A valine on one strand of a bacterial Ig-like domain-containing protein from Domibacillus aminovorans sits where the heavy and light chains of an antibody Fv come together. It is a small hydrophobic spot on a target surface otherwise rich in polar side chains. Every structure here, and every gain, loss or tie, comes from computation rather than measurement.

The target: MQNQALLFKNESDTELIYGLRFSIQKKIEGVWFDYPLKNPLFTDEGHCLYPHKVESQTISLNNDLTEYELTAGEYRIVKSFSDYYIAAPFEIIE

The starting antibody: VH: EVQLQESGPGLVKPSETLSLTCTVSGDSITRYYLNWIRQPPGRALEWMGYISSSGYTEYSLSLRSRITISRDTSKNQYSLRLSSVTAADTAMYYCALEDLDAPIRYYWGQGTTVTVSS VL: DIVLTQSPSSLSASVGDRVTITCRASESSSDYGDNILHWFQQKPGKAPKLLIYLIFNLQSGVPSRFSGSGSGTDFTLTISSLQPEDFATYYCQQLYDNVFTFGQGTKLEIK

A model of the two together, with the target as the first chain:
């Protein structure tokens, strides 16, 4: 149903490695907690984000993504690139 | 509120250099990809190039040999130079900002007409 | 470079009609990720306005009758119930290998 887009901008002169793996967190009383995925297994396929490149990934926010339903609240998708990570916030409104 | 204003000569002679400046208020230009986009009369939009949020430049293949985009962060301005112009370069010229994010921030200038004529 | 071909180049429609405009890229924008593709609206004498970013996402302030879809090389802009203010020219734009390209445009006129 709903899709969440992520944009990755490598603004450095160093290539970064990423794969399909991501996690979700929910903000509860100002603190971010892991929000478990129903199926947390990902292939170990790696992809290089070259210097100054921009790429995107779309994540489908459906009922089968998370162990618990995505109820109203503040969430973020967390994704790692080599030894770094980024967070892309999104909100569910009822 | 983010606002963009193009400025520069409206008339340029063939073989000379077209120069335009985009002045930005309401946010720092370093947050954005800083685009130049043109539109010949009655024709489609044509992306010319950008200078990225990190200062990296990229140009359309057709213009690459004649175009330079630069920025002056202290004045919150960026500029376009297009050398060796011909009548085919007559167009409305727009500056545009895009942060390439989700949700996106995207802003257009009003545009300025440049005519290449003897 | 990528060539974006829009279809149709122009069309006439009535208020209340459902309108679909397509954008086809000569190649997919990425081997791994999703396409970076935007839709713009331009009215005569005015700067373009962003409608849809990253294929699906409605820009703030844009009416919900506008929607985007597609993948790979084929993308669509849909207006579910055409309104008088929707008569304009529409452009798709893709980012491929850090170079942006616009489609040739689709002019939507009142019938």
């Amino acid at each position: 149903m709903q899709n969440q887009a992520l944009l990755f901008k490598n603004e450095s002169d160093t290539e970064l490695i990423y794969g399909l793996r991501f996690s979700i967190q929910k903000k509860i009383e100002g603190v971010w907690f892991d929000y478990p995925l129903k199926n947390p297994l990902f292939t170990d396929e790696g992809h290089c984000l070259y210097p100054h490149k921009v790429e995107s990934q779309t994540i489908s926010l459906n009922n089968d993504l998370t162990e618990y339903e995505l109820t109203a609240g503040e969430y973020r998708i967390v994704k790692s690139f080599s030894d770094y990570y980024i967070a892309a916030p999104f909100e569910i409104i009822e | 509120e983010v606002q963009l204003q193009e400025s520069g000569p409206g008339l340029v002679k063939p073989s000379e250099t077209l120069s335009l400046t985009c002045t930005v208020s309401g946010d720092s230009i370093t947050r954005y990809y800083l685009n130049w986009i043109r539109q010949p009369p009655g024709r489609a939009l044509e992306w010319m190039g950008y200078i990225s949020s990190s200062g990296y430049t990229e140009y359309s293949l057709s213009l690459r040999s004649r175009i330079t985009i630069s920025r002056d962060t202290s004045k919150n301005q960026y500029s376009l130079r297009l050398s060796s112009v011909t009548a085919a370069d007559t167009a409305m010229y727009y500056c545009a900002l895009e942060d390439l994010d989700a949700p996106i921030r995207y802003y257009w200038g009003q545009g300025t007409t440049v005519t290449v004529s003897s | 470079d990528i060539v974006l071909t829009q279809s149709p180049s122009s069309l006439s429609a009535s208020v209340g009609d459902r309108v679909t405009i397509t954008c086809r890229a000569s190649e997919s924008s990425s081997d791994y990720g999703d396409n970076i593709l935007h839709w713009f609206q331009q009215k005569p004498g005015k700067a373009p306005k962003l409608l849809i970013y990253l294929i699906f996402n409605l820009q703030s302030g844009v009416p919900s009758r506008f929607s985007g879809s597609g993948s790979g090389t084929d993308f669509t802009l849909t207006i579910s119930s055409l309104q008088p203010e929707d008569f304009a020219t529409y452009y798709c734009q893709q980012l491929y290998d850090n170079v942006f390209t616009f489609g040739q445009g689709t002019k939507l006129e009142i019938k």

That valine is Val54. Antibody residues carry H: for the heavy chain or L: for the light, while target residues have no prefix. Numbering runs sequentially along each chain and follows no antibody scheme. Each trial makes its replacements on the best design so far and is compared with it.

Do L:D34T and L:N98D raise, lower or preserve binding? L:Asp34, in CDR-L1, hydrogen bonds to Ser56 and Thr58, and L:Asn98, in CDR-L3, to the backbone of His52 and Val54.

Prediction: They preserve it, and neither is kept. Threonine still bonds to Ser56 and Thr58. The new aspartate trades the backbone bonds for a salt bridge with Lys53, perhaps an even exchange.

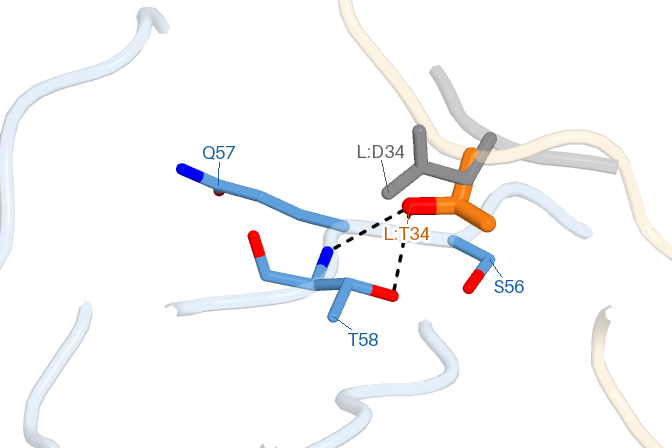
L:D34T beside Ser56, Gln57 and Thr58, with the old side chain gray, the new one orange and target residues blue. Throughout, dashed lines are the polar contacts of just the one model drawn; a bond that most other predictions lack is treated as absent in the text.

Does binding improve with H:Y56T and L:Y32T? H:Tyr56, in CDR-H2, rests against His52. L:Tyr32 lies across Tyr18, Leu20, Glu45 and His47.

Prediction: No, it declines. H:Thr56 hardly reaches His52, and L:Thr32 bonds to Tyr18 but leaves Leu20 and Glu45. The L:Asp97 salt bridge to Lys53 also goes. Threonine probably covers too little of the surface the rings did.

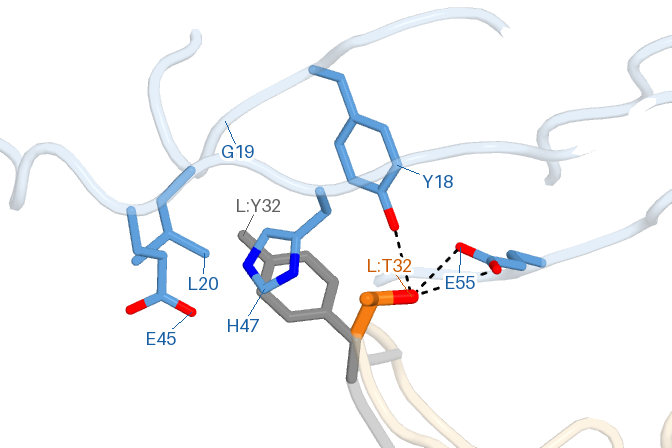
L:Y32T near Tyr18, Leu20, Glu45 and His47.

Would H:S54G and L:D34S help or hurt? H:Ser54 leans on Glu11, and L:Asp34 holds the strand at Ser56 and Thr58.

Prediction: Neither, really, so the starting design stays. Glycine nearly loses Glu11, suggesting that contact matters little, while serine keeps hydrogen bonds to Ser56 and Thr58.

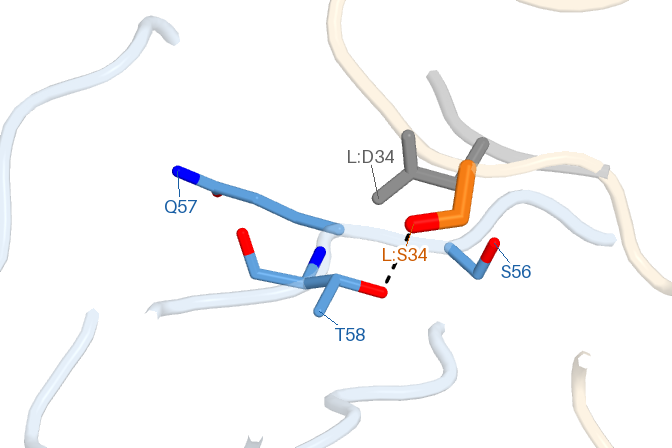
L:D34S beside Ser56, Gln57 and Thr58.

Do H:D101W and L:I36V strengthen binding, weaken it or leave it alone? H:Asp101 only grazes Leu7, whereas L:Ile36 nestles against Leu7, Val54 and Glu55.

Prediction: They weaken it. Tryptophan finds no firm contact despite its size. Valine, a carbon shorter than isoleucine, merely brushes Leu7, Val54 and Ser56, which may loosen this hydrophobic patch.

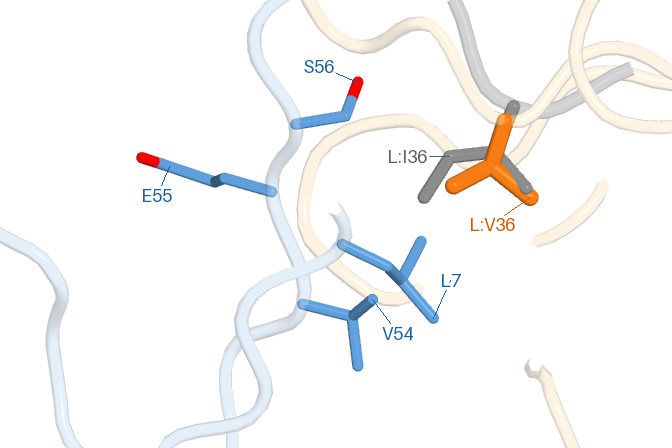
L:I36V near Leu7, Val54, Glu55 and Ser56.

Is binding better with H:Y56T and L:N57E? The tyrosine covers His52, and L:Asn57, in CDR-L2, skims Asn3 and Ala5.

Prediction: No, it is worse. Glutamate stays on the fringe, threonine does reach His52 this time, and L:Tyr32 gains a bond to the Glu45 backbone. The contacts don't explain the decline, though losing the ring is a suspect.

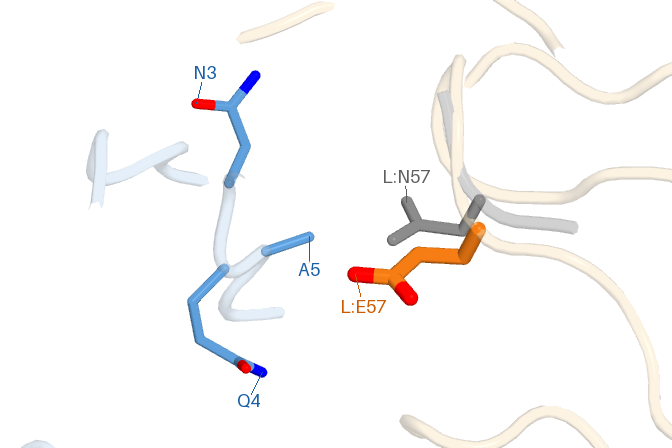
L:N57E near Asn3, Gln4 and Ala5.

Would H:Y33F and L:D34T help or hurt the interaction? H:Tyr33, in CDR-H1, touches Val54, and L:Asp34 bonds to Ser56 and Thr58.

Prediction: Neither, and they are set aside. Phenylalanine meets Val54 too, so the hydroxyl looks dispensable. Threonine keeps the strand bonds, although L:Asn98 loses its bond to Val54.

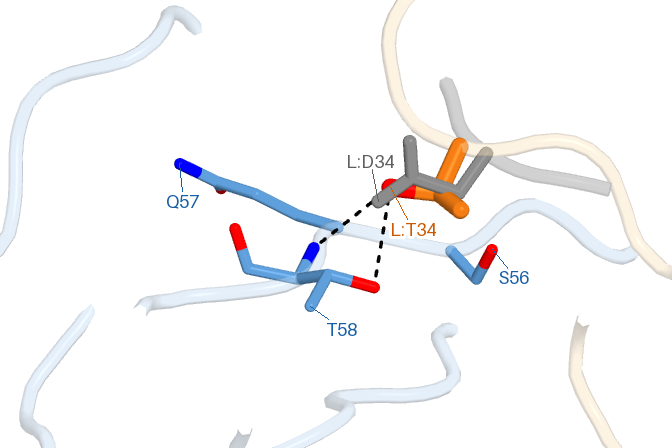
L:D34T alongside Ser56, Gln57 and Thr58.

What do H:Y56T and L:D34A do to binding? They replace the ring against His52 and the aspartate bonded to Ser56 and Thr58.

Prediction: They lower it. The model cannot place the antibody reliably, so there are no contacts to read. Alanine has no side-chain hydrogen bond to offer, but H:Y56T has accompanied declines before.

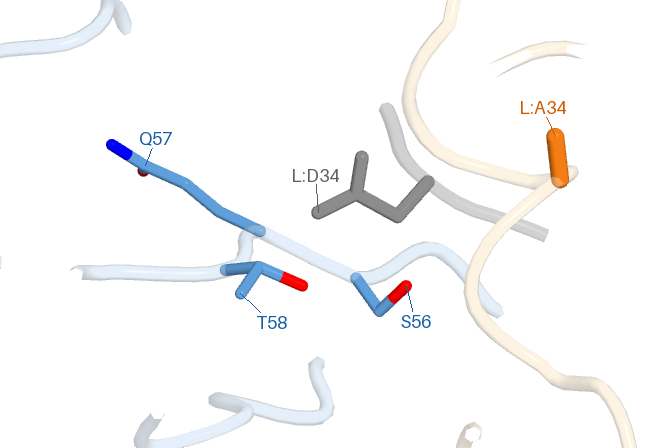
L:D34A with Ser56, Gln57 and Thr58.

Does binding improve with H:A102F and L:G33L? H:Ala102, in CDR-H3, touches Ala5, and L:Gly33 has only a glancing contact with Ser56.

Prediction: Yes, and this becomes the best design so far. Phenylalanine spans Gln4 and Ala5, leucine settles against Glu55, and L:Tyr32 gains a bond to His47, while L:Asp34 gives up a bond to Ser56. Both larger side chains plausibly fill vacant space, though their shares can't be separated.

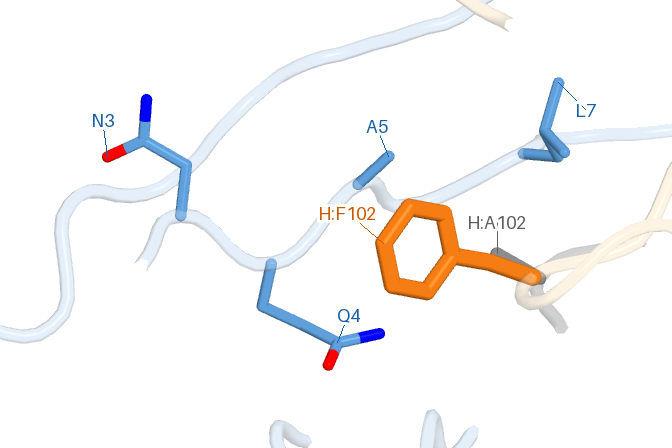
H:A102F near Asn3, Gln4, Ala5 and Leu7.

Would L:L33G and L:I36Y help or hurt? L:Leu33 lies against Glu55, and L:Ile36 now touches Leu7, Val54, Glu55 and Ser56.

Prediction: Hurt, and badly. Glycine gives up Glu55, and tyrosine retains only Leu7. The ring seems a poor fit for isoleucine's niche, but undoing the leucine may cost something too.

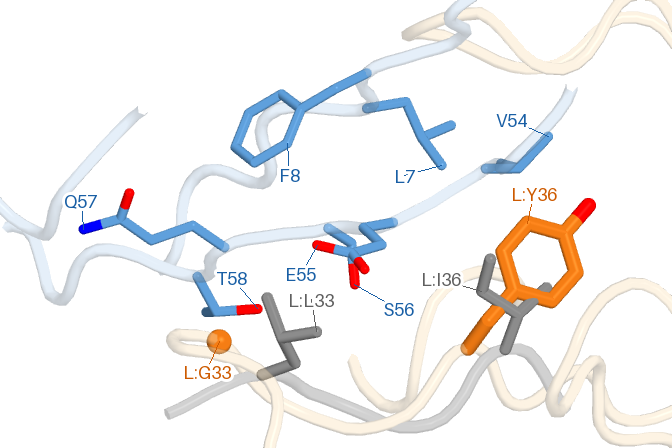
L:I36Y and L:L33G near Leu7 and the stretch from Val54 to Thr58.

Do H:D99K and L:Y32H raise, lower or preserve binding? The backbone of H:Asp99 bonds to Lys9. L:Tyr32 covers Tyr18, Leu20 and His47, and bonds to His47.

Prediction: They preserve it, and neither is kept. Histidine covers the same residues and bonds to Tyr18, so a smaller ring apparently serves. Lysine makes no lasting contact and H:Tyr33 leaves Val54, but H:Asp101 forms a salt bridge with Lys9 and H:Ile104 reaches Leu7, possibly compensating.

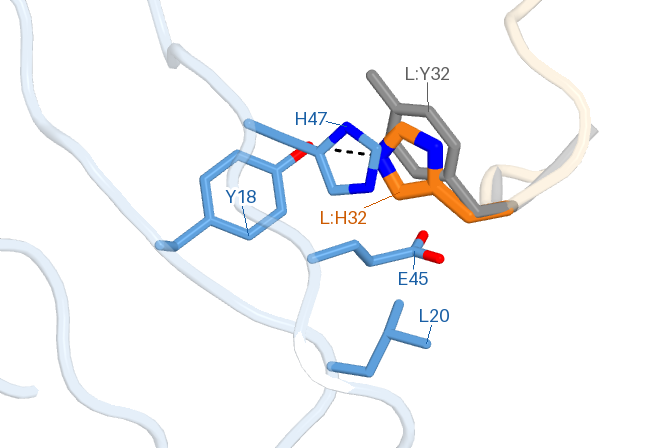
L:Y32H near Tyr18, Leu20, Glu45 and His47.

Is binding improved by H:Y56H and H:F102W? The tyrosine sits against His52, and the phenylalanine against Gln4 and Ala5.

Prediction: No, it declines. Histidine still meets His52, while tryptophan keeps Ala5 and loses Gln4. Tryptophan may be too bulky here, or histidine an inadequate substitute for tyrosine.

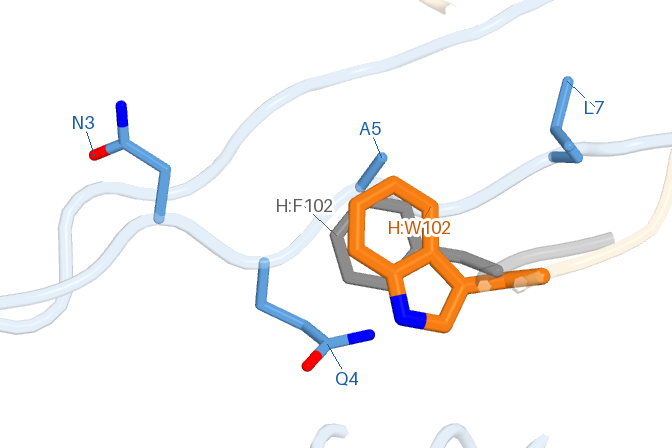
H:F102W near Asn3, Gln4, Ala5 and Leu7.

Would H:Y56R and L:D97E help or hurt? H:Tyr56 contacts His52, and L:Asp97 by now only brushes Lys53.

Prediction: Hurt, by a large margin. No dependable binding arrangement emerges, so any reason is a guess. Trading a flat ring for a flexible, charged arginine is the more drastic replacement.

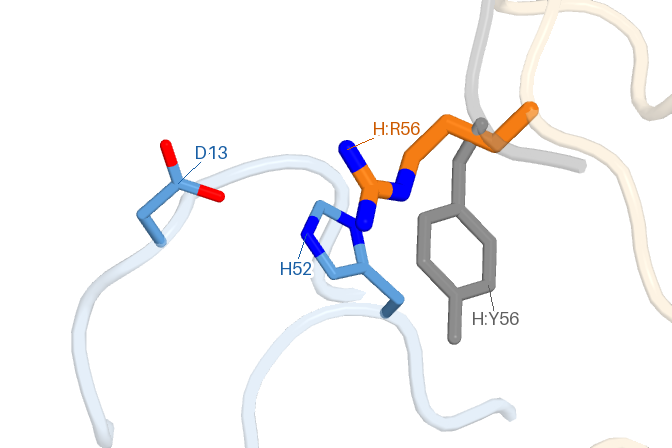
H:Y56R with Asp13 and His52.

Which way do H:F102V and L:D34T move binding? H:Phe102 covers Gln4 and Ala5, and L:Asp34 bonds to Ser56 and Thr58.

Prediction: They raise it, giving a new best design so far. Valine touches Ala5 and Leu7, and H:Ile104 joins it at Leu7. Threonine keeps the strand bonds and lies against Gln57, which L:Tyr32 and L:Leu33 now reach too. Both loops seem to sit more snugly. L:D34T was neutral in earlier pairings, which hints at the valine or the combination without settling it.

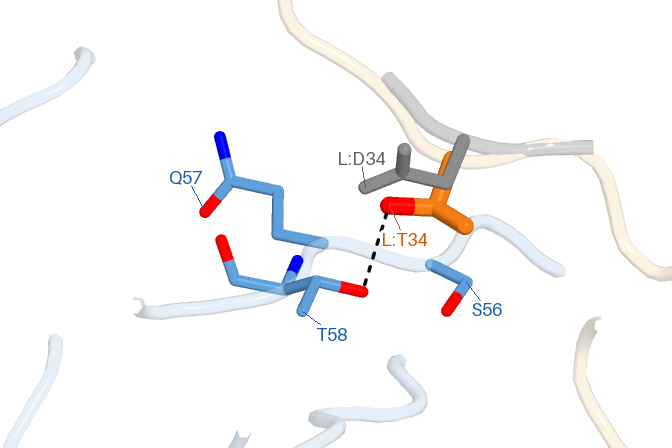
L:D34T next to Ser56, Gln57 and Thr58.

Does binding improve with H:Y56L and L:Y32L? H:Tyr56 touches His52, while L:Tyr32 covers Tyr18, Leu20 and His47 and bonds to His47 and Gln57.

Prediction: No, it falls sharply. The leucines still meet His52, Leu20 and His47, but the Tyr18 contact and those hydrogen bonds vanish, and H:Ile104 leaves Leu7. Hydrophobic bulk alone appears unable to replace these polar rings.

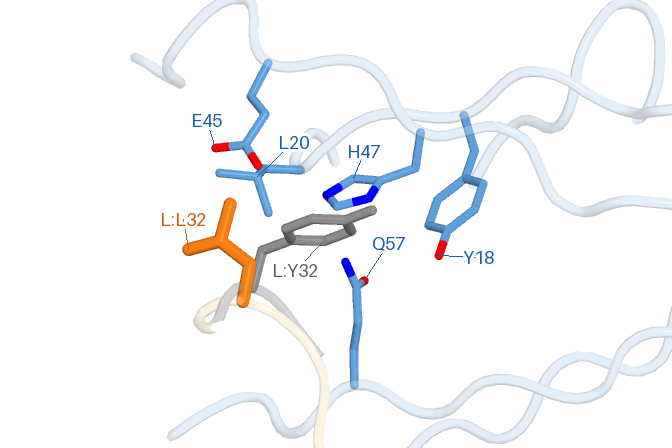
L:Y32L near Tyr18, Leu20, His47 and Gln57.

Would H:S54A and H:V102R help or hurt? The serine touches Glu11, and the valine Ala5 and Leu7.

Prediction: Hurt. Alanine keeps Glu11, and arginine bonds to Gln4 and the backbone of Ala5 and Pro89. Yet both position 102 and H:Ile104 lose Leu7. Amid other shifting contacts, the new polar bonds may not repay that hydrophobic loss.

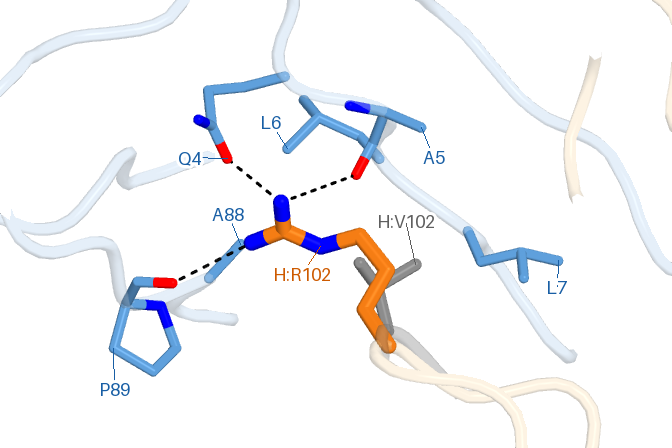
H:V102R near Gln4, Ala5, Leu7 and Pro89.

Do H:L100Y and L:N98T raise, lower or preserve binding? H:Leu100 bonds through its backbone to Lys9, and L:Asn98 bonds to the backbone of His52.

Prediction: They lower it. Tyrosine touches Leu7, Lys9 and Val54, and threonine touches Lys53, but both original hydrogen bonds go. L:Ile36 also loses Leu7 and L:Tyr32 its bond to Gln57, so the ring may crowd its neighbours.

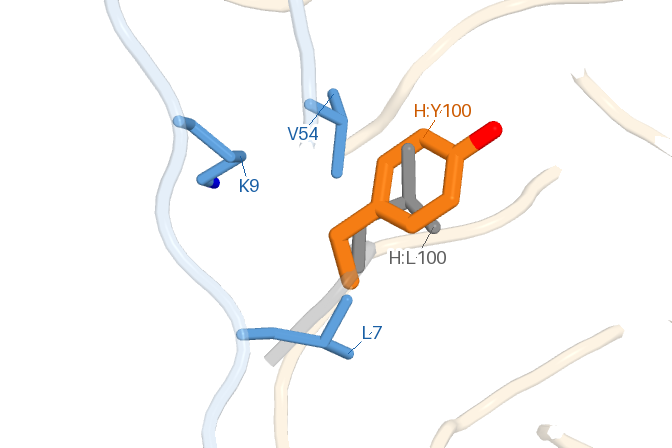
H:L100Y near Leu7, Lys9 and Val54.

Is binding better with H:L100I and L:Y32S? The leucine's backbone holds Lys9, and the tyrosine engages Tyr18, Leu20, His47 and Gln57.

Prediction: No, it is worse. Isoleucine keeps the Lys9 bond and adds contact with Leu7 and Val54. Serine bonds to Glu45 and His47 but abandons Tyr18, and CDR-L1 slips off Gln57. The missing ring is the likelier cause.

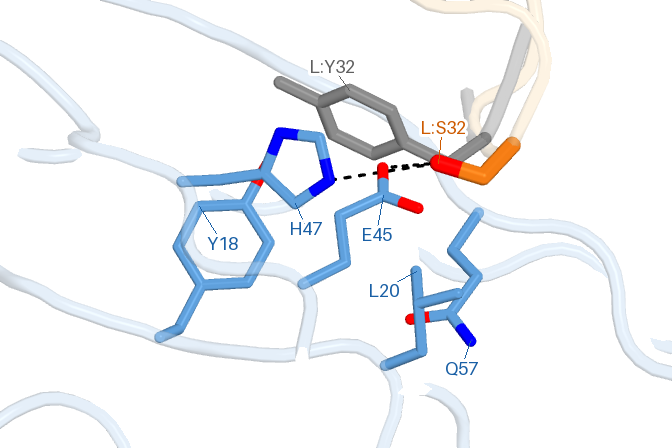
L:Y32S near Tyr18, Leu20, Glu45, His47 and Gln57.

Would H:S54R and H:L100Y help or hurt? H:Ser54 rests on Glu11, and H:Leu100 bonds to Lys9.

Prediction: Hurt. Arginine touches Glu11 without forming a salt bridge. Tyrosine again reaches Leu7, Lys9 and Val54, and again the bonds from position 100 to Lys9 and from L:Tyr32 to Gln57 disappear, suggesting that the ring disturbs the fit.

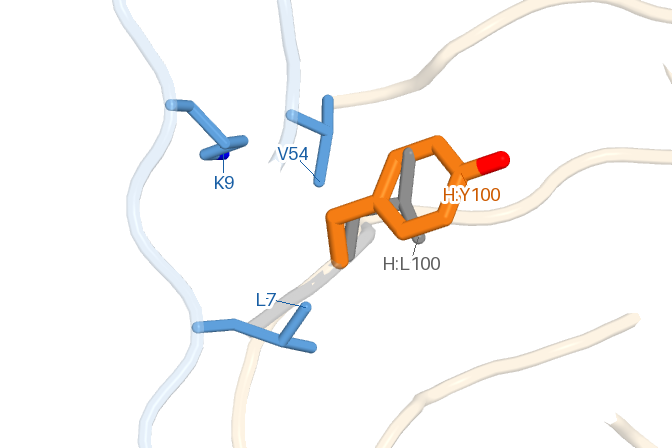
H:L100Y beside Leu7, Lys9 and Val54.

The best design overall carries H:A102V, reached by way of phenylalanine, with L:G33L and L:D34T. It is predicted to bind far better than the starting antibody, with moderate confidence in the modelled interface.

Its sequence: VH: EVQLQESGPGLVKPSETLSLTCTVSGDSITRYYLNWIRQPPGRALEWMGYISSSGYTEYSLSLRSRITISRDTSKNQYSLRLSSVTAADTAMYYCALEDLDVPIRYYWGQGTTVTVSS VL: DIVLTQSPSSLSASVGDRVTITCRASESSSDYLTNILHWFQQKPGKAPKLLIYLIFNLQSGVPSRFSGSGSGTDFTLTISSLQPEDFATYYCQQLYDNVFTFGQGTKLEIK

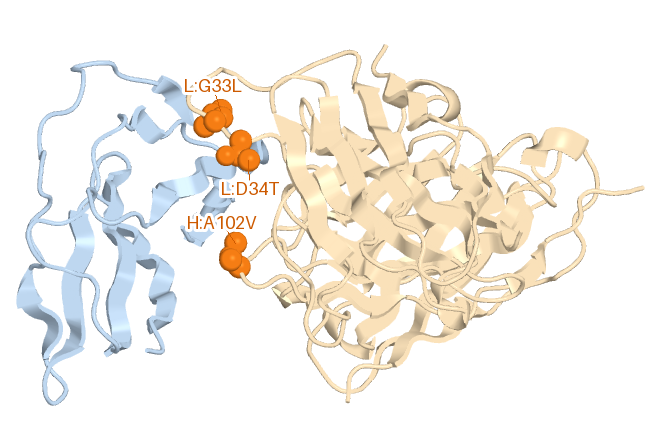
The whole final complex, with the target pale blue, the antibody pale orange and side chains that differ from the start as orange spheres.

So what does this target want? With every replacement tested in a pair, the evidence is indirect, but the predictions favor snug aliphatic side chains around Ala5, Leu7 and Val54: valine at H:102 and isoleucine at L:36, supported by H:Ile104, L:Leu54 and L:Leu95. Along the strand from Glu55 to Thr58, they favor leucine at L:33 and a small hydrogen-bonding residue, such as threonine, at L:34. They also favor keeping H:Leu100 bonded to Lys9 and L:Asn98 to His52.

Rings appear to carry the flanks: tyrosine at H:56 against His52, and tyrosine or histidine at L:32 over Tyr18, Leu20 and His47. The predictions argue against replacing H:Tyr56, removing the ring at L:32, shrinking or enlarging L:Ile36, and putting tyrosine at H:100 or tryptophan or arginine at H:102.